The target is RimP from Bacteroidota, a factor that helps ribosomes mature; the sequence here may cover just one domain of it. The site consists of an exposed strand, a helix beside it and the neighboring loops, and an 89-residue minibinder is modelled against it.

Target sequence: MNLKEQIVDLVSSKLEGTENFLVEVKVSPSKIIVSLDNPKGMKLDDCVSINRFLQQELENTDVFVKHELEVGSPGMEEPLKVLKQFHKRIGQKVSVLTFDGLKRTGTLLGADEKLLMLEEEVSVKTGKKKEIQKSRVEIPFDQIKETKVNFSFDKII

Starting binder: MKKRKTTLKFRIFEGKDPENLKEAAKVTFESDEEALKELDKLIKKAKDKKIKKKLKELKKHVKKGNSIFVKQFRADDGRPIRIEFEFED

Backbone model:
Amino acid sequence: MNLKEQIVDLVSSKLEGTENFLVEVKVSPSKIIVSLDNPKGMKLDDCVSINRFLQQELENTDVFVKHELEVGSPGMEEPLKVLKQFHKRIGQKVSVLTFDGLKRTGTLLGADEKLLMLEEEVSVKTGKKKEIQKSRVEIPFDQIKETKVNFSFDKII
Amino acid sequence: MKKRKTTLKFRIFEGKDPENLKEAAKVTFESDEEALKELDKLIKKAKDKKIKKKLKELKKHVKKGNSIFVKQFRADDGRPIRIEFEFED
């Protein structure tokens, strides 16, 4: 079992029964990054607890001599990676990039293991007048390259 | 953009036992601007290359809006260092 898999197993077991969930583990030659999240917002004390737990579980190894450890929440610019992140973001504006290169933007209505449900707002011109139309789109996850939350405010109006 | 009034908290821990580090410093900032200015001072004064690098990484977190993380690493002299960072409303 490689180091990444070992850390995933340790963290996932430690998080059982809590609302904290693992988003990602990245392992590079000098750094380990454990990304966690929570539907109600991640707390620093929980990140500290996971840091201490990993330091203890791997204390008889050279892992933390060779690697620094970072435990934290995903940055605002990072793509959503696990289903619970999508559920946390229901009601927020997202951008969905599909593998064919198209980007669709709208309000995240829901997600399950197969589909992302998006409410698109499309400006439709009738002569010189613009009208906003809303439509529900279901996008299979196997077509989705990445989904990001749109945190910027519109400057158009 | 709206100006945010937040309290940014930065804690450094050090010691001999990676599992039981003691708080060596705590700095609280009223704004991102104050945090960045203080981090620049600390970066300029830091002599340990790894600590300096981590302080530079911390600046990136402030700019990105990533509000919560813990980093633990070994300084150049081998001593364990933990940095805790969070926004506090």

Every structure and every effect on binding described here is computed, not measured. Each design is compared with the current lead, initially the starting binder.

Q: The binder's loop residue I68 rests against target M42, K43, L44 and C47, and shares a backbone hydrogen bond with S73. Should I worry that I68P will spoil predicted binding?

A: No, binding is predicted to improve, and this becomes the current lead. Proline gives up C47 but keeps the other contacts. Its ring restricts the backbone, which may hold the loop in a shape that suits the target.

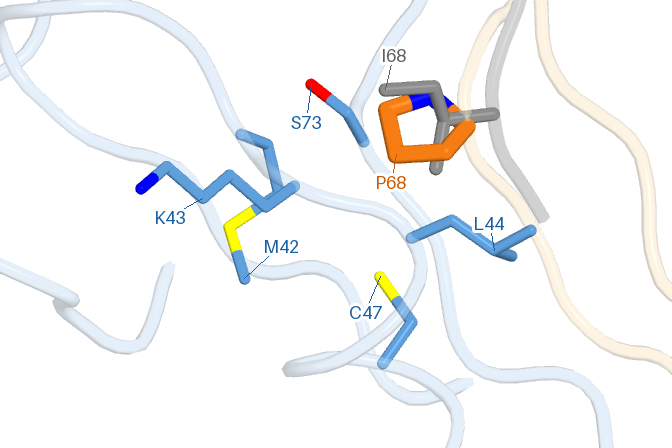
I68P beside target M42, K43, L44, C47 and S73, with the old side chain gray, the new one orange and target residues blue. Only one of the repeated predictions is pictured each time, with dashes for its possible hydrogen bonds; the text counts only contacts that most of the models share.

Q: Binder K64 grazes target M76, while F69, on the binder's third strand, brushes L44, V71 and G72. Is the design with K64N and F69V predicted to bind more tightly?

A: Yes, it is, and both replacements carry forward. N64 lies loosely by target G75, M76 and E77, and V69 settles against E70. Valine favors strands and might steady this one, though either replacement could be responsible.

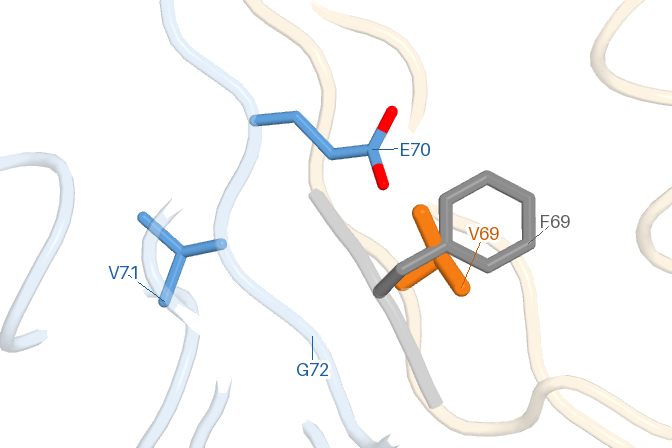
F69V with target E70, V71 and G72.

Q: Binder K54 forms a salt bridge with target E68. Binder Q72 hydrogen-bonds to N51, leans on Q55 and pairs its backbone with L69, while binder R74 skims F64 and V65. Would K54Y, Q72I and R74W strengthen the modelled grip?

A: No, the predicted grip is far weaker, with no reliable placement for the binder, so the current lead stays. Tyrosine cannot form the salt bridge, isoleucine has no side-chain hydrogen bond to offer, and tryptophan adds bulk. Any of these could contribute.

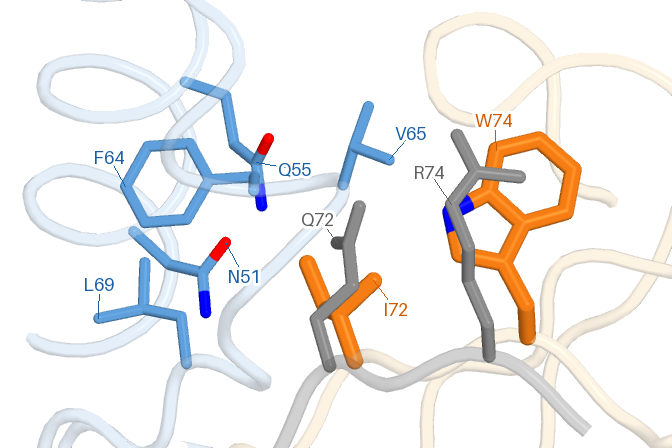
Q72I and R74W with target N51, Q55, F64, V65 and L69.

Q: E84, on the binder's fourth strand, lies against target L44 and V48. Could E84V hurt predicted binding?

A: Yes, binding is predicted to worsen sharply, and the replacement is dropped. Valine keeps L44 but loses V48. A hydrophobic residue looks natural here, yet glutamate's longer reach may matter more. That lost contact hardly explains so large a decline.

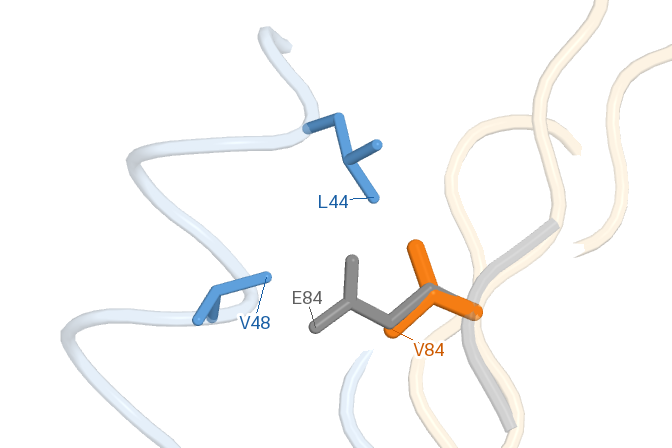
E84V with target L44 and V48.

Q: Binder loop residue E19 touches target Q55, Q56 and the like-charged E59, and binder K50 just reaches E68. Does the design with E19P and K50D bind more tightly in the prediction?

A: No, its predicted binding is much weaker, with no convincing bound arrangement, and neither replacement stays. Proline may distort the loop, or aspartate may be repelled by target E68.

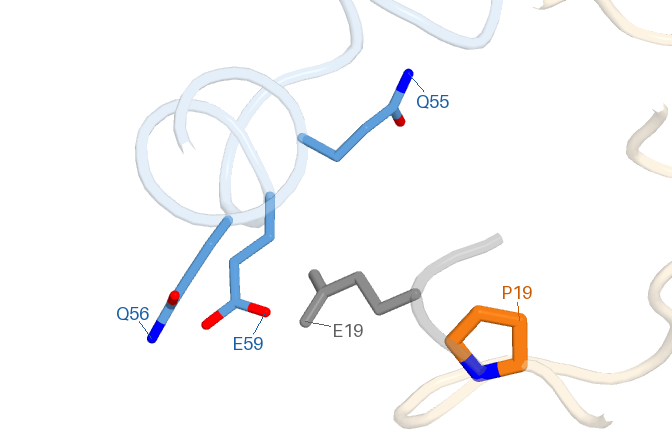
E19P, with the variant overlaid on the earlier design's pose, near target Q55, Q56 and E59.

Q: Binder N66 hydrogen-bonds to target E78. Binder V70 nestles against C47, V48 and N51 and pairs its backbone with V71, while binder Q72 engages N51, Q55 and L69. Would N66T, V70S and Q72Y firm up the predicted grip?

A: No, the modelled grip weakens greatly and the binder's position becomes uncertain, so the current lead stands. Serine offers little to a largely nonpolar patch, and tyrosine may crowd the target helix, but their effects cannot be separated from that of N66T.

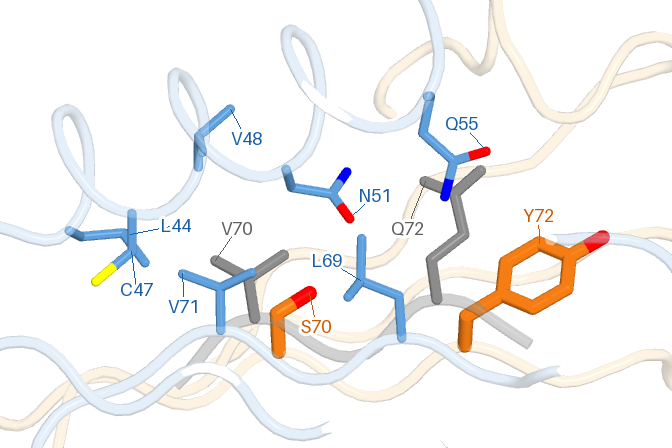
V70S and Q72Y, overlaid on the earlier design's pose, with target L44, C47, V48, N51, Q55, L69 and V71.

Q: K54, on the binder's second helix, rests on target E68 and forms a salt bridge with it. Is K54R a threat to predicted binding?

A: No, it seems to leave predicted binding alone, and the current lead keeps lysine. Arginine preserves both the packing and the salt bridge, suggesting that either long, positive side chain serves.

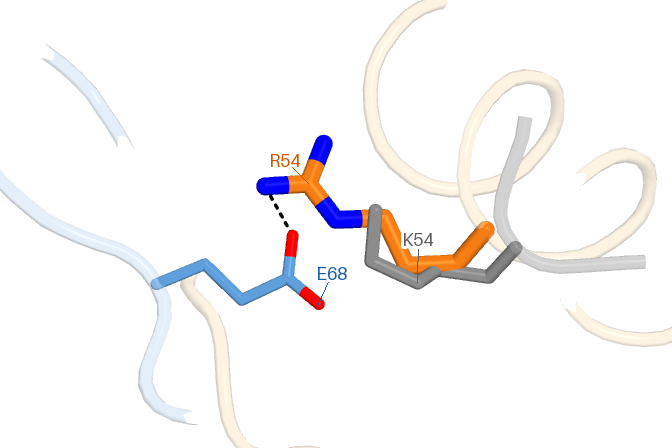
K54R with target E68.

Q: Binder K2 grazes target I156 and I157, and binder K3 has no lasting contact. Binder E57 forms a salt bridge with target K31, close to the acidic E68 and E70. Do K2I, K3M and E57N give tighter modelled binding?

A: No, modelled binding is weaker, and they are set aside. I2 and M3 make no consistent contact, and N57 only brushes target K31 and E68. Losing the salt bridge may outweigh any relief from the nearby acids, though E57N is not tested alone.

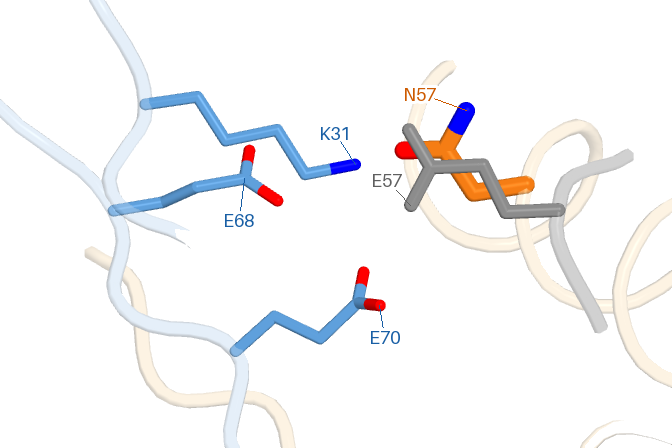
E57N with target K31, E68 and E70.

Q: Binder E19 sits by target Q55, Q56 and E59, binder E57 pairs with K31, and binder V70 meets C47, V48, N51 and V71. Would E19Q, E57A and V70T strengthen the computed grip?

A: No, the computed grip is far weaker and no dependable pose emerges, so none is kept. Alanine removes the salt bridge, and threonine, although shaped like valine, brings a hydroxyl to the nonpolar patch. Both are plausible causes, and the part played by E19Q is unknown.

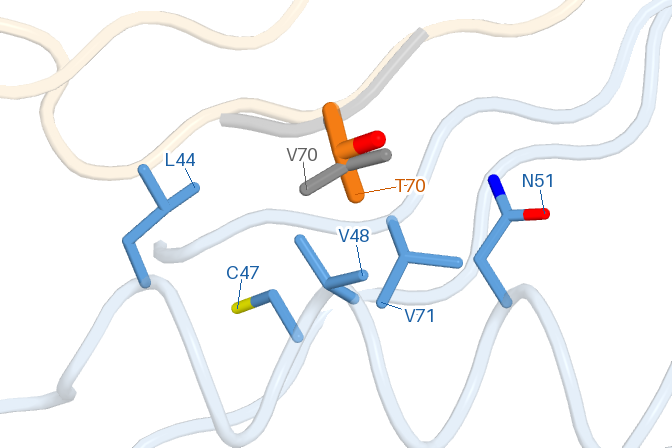
V70T with target L44, C47, V48, N51 and V71.

Q: F73, on the binder's third strand, lies against target E68. Should I expect F73H to harm binding?

A: Yes, binding is predicted to worsen, so phenylalanine stays. Histidine still touches target E68, but binder K54 no longer packs against that residue, and binder E19 slips from target E59. The larger, less polar ring may support the surrounding interface better.

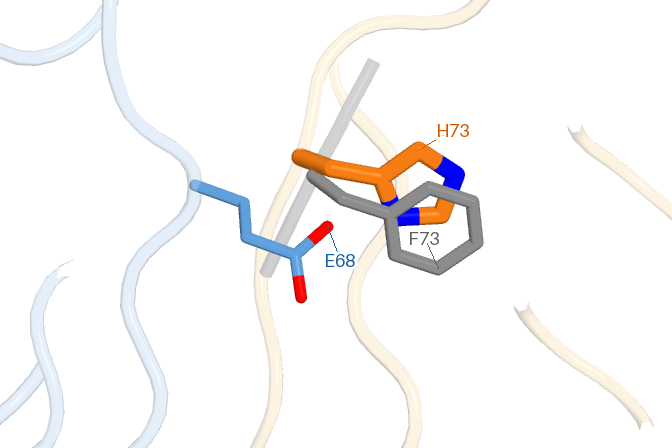
F73H with target E68.

Q: Binder E19 touches target Q55, Q56 and E59, placing negative charges side by side. Is the E19K design expected to bind more tightly?

A: Yes, it is predicted to be tighter, and it becomes the current lead. K19 forms a salt bridge with target E59, keeps Q56 and adds a hydrogen bond to R52 involving the backbone. Binder S67 also gains a hydrogen bond to target S73. Turning repulsion into attraction probably explains the gain, even though binder D17 now lies near E59.

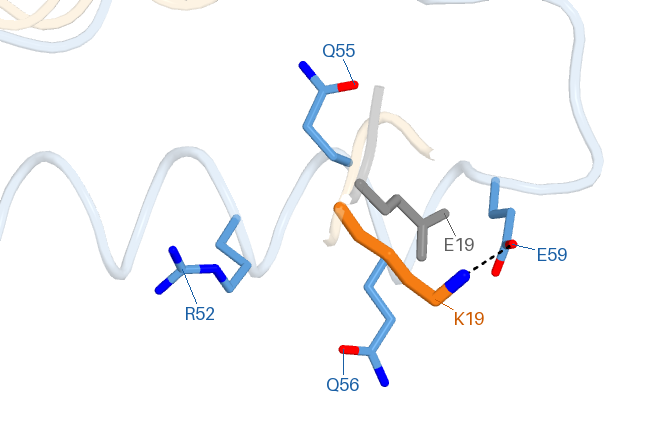
E19K with target R52, Q55, Q56 and E59.

Q: In the current lead, binder N66 only skims target G75 and M76. Would N66S improve the modelled grip?

A: No, predicted binding stays roughly where it was, and the current lead is unchanged. Serine brushes G75, and binder S67 loses its hydrogen bond to target S73. Such light contact suggests that the side chain at 66 contributes little here.

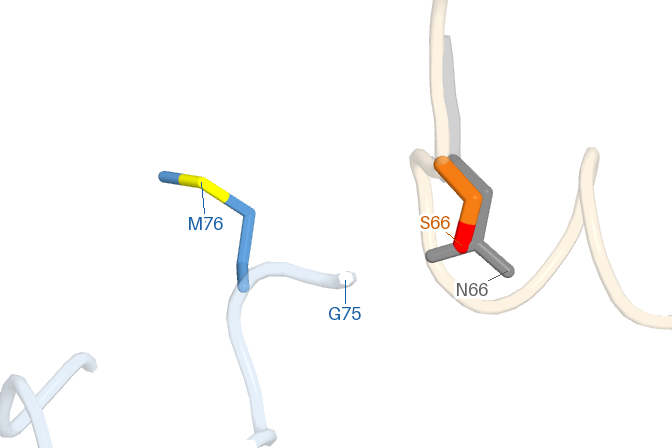
N66S with target G75 and M76.

Q: Binder K53 grazes target E68, and binder V70 fits against C47, V48 and N51 while pairing with V71. Might K53N and V70F damage predicted binding?

A: Yes, binding is predicted to suffer badly, with no trustworthy docking, and both are discarded. Phenylalanine may be too large to let the strands pair. Together with the serine and threonine designs, this hints that position 70 needs something small and nonpolar, though each included other replacements.

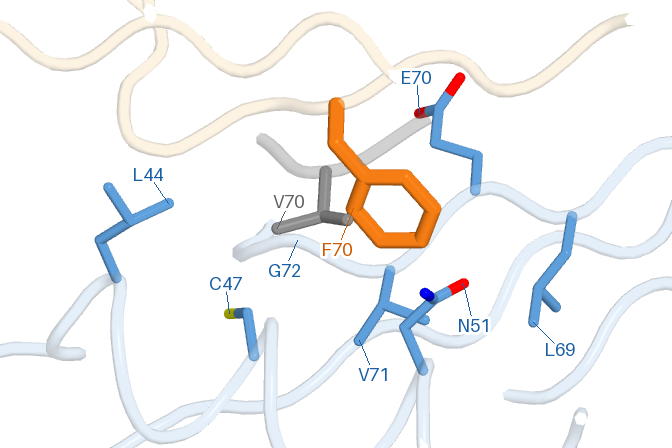
V70F, overlaid on the earlier design's pose, with target L44, C47, N51, L69, E70, V71 and G72.

Q: Binder N66 brushes target G75 and M76, binder S67 has a backbone hydrogen bond to S73, and binder F85 grazes L44. Do N66S, S67L and F85A make for tighter predicted binding?

A: Yes, predicted binding is tighter, and this is the new current lead. S66 lies lightly along target S73, P74 and G75, while L67 and A85 keep their predecessors' contacts. Binder N64 now pairs its backbone with target M76, P68 adds a hydrogen bond to S73, and V69 meets G72, although binder R74 loses a hydrogen bond to F64.

The binder's loop may be seating more closely. N66S alone changed little, so the gain probably needs S67L, F85A or both.

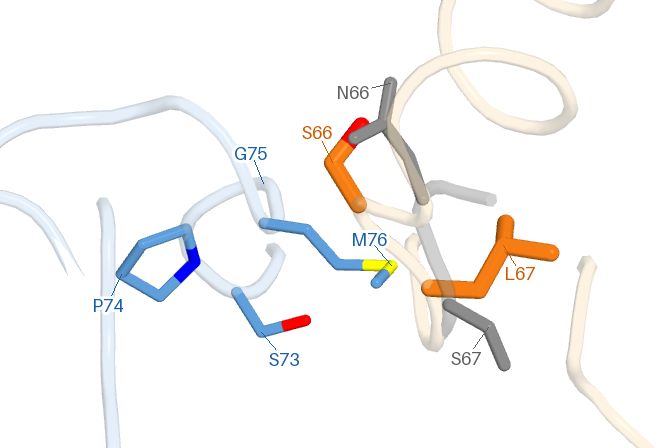
N66S and S67L with target S73, P74, G75 and M76.

Q: Binder P68 rests on target M42, K43 and L44 and hydrogen-bonds to S73 through the backbone. Would P68H strengthen the predicted grip?

A: No, it weakens the predicted grip, and proline remains. Histidine keeps K43, L44 and S73 but loses M42. Binder L67 also loses its bond to target S73, and binder E84 leaves L44. As in the comparison with isoleucine, proline's rigidity may help organize this region.

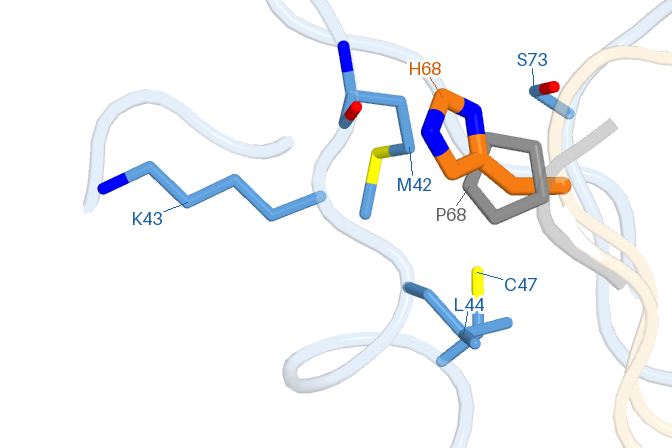
P68H with target M42, K43, L44, C47 and S73.

Q: The binder's M1 makes only glancing contact with target D154. Is M1G a worry for predicted binding?

A: No, computed binding is about the same, and the replacement is not adopted. Glycine makes no lasting contact, but methionine apparently had little to lose.

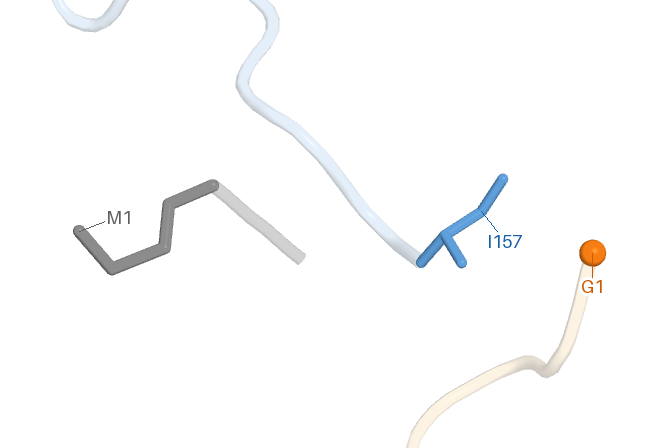
M1G near target I157, with the old binder overlaid on the new pose.

Q: D89, at the binder's C-terminus, has no persistent contact with the target. Is the D89N design predicted to bind more tightly?

A: No, it is predicted to bind about as tightly, so aspartate stays. Asparagine also makes no regular contact, which probably explains why removing the charge matters so little.

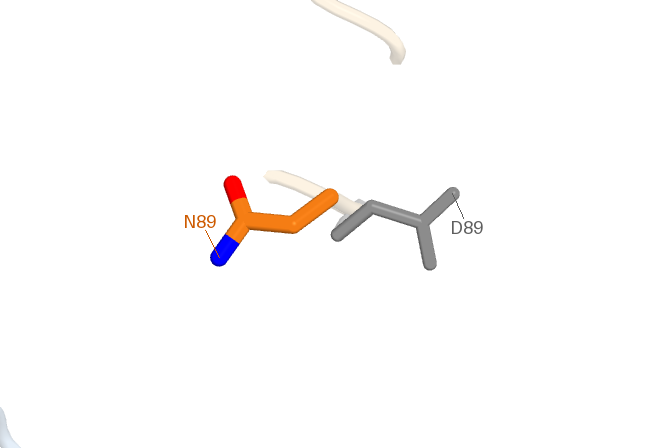
D89N, with no target residue close enough to be drawn.

The best design overall carries E19K, K64N, N66S, S67L, I68P, F69V and F85A. It is predicted to bind far better than the starting binder, with a confidently modelled interface.

Final binder: MKKRKTTLKFRIFEGKDPKNLKEAAKVTFESDEEALKELDKLIKKAKDKKIKKKLKELKKHVKNGSLPVVKQFRADDGRPIRIEAEFED

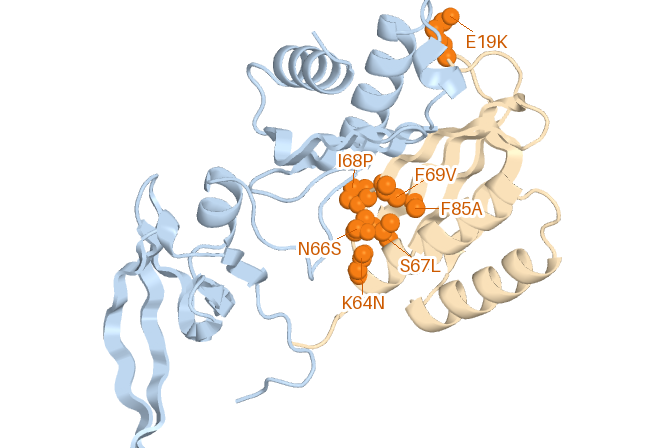
The final complex, with the target pale blue, the binder pale orange and side chains that differ from the start as orange spheres.

So what does this target want? The predictions favor a binder that pairs with its exposed strand, with binder positions 68, 70 and 72 making backbone hydrogen bonds to target S73, V71 and L69. They favor rigid proline at 68, compact valine at 70 against target C47, V48 and N51, and glutamine at 72 to hydrogen-bond with N51. The case for those last two side chains rests on designs with several replacements, as does the case for N64, L67, V69 and A85.

Around that core, the predictions favor complementary charges: lysine at binder 19 for target E59, lysine or arginine at 54 for E68, and probably glutamate at 57 for K31. Phenylalanine suits binder 73, and long glutamate at 84 spans target L44 and V48. The binder's end residues appear to matter little. The predictions argue against histidine at 68 or 73, valine at 84 and an acid at 19, and more tentatively against polar or bulky residues at 70 and replacements that remove a salt bridge.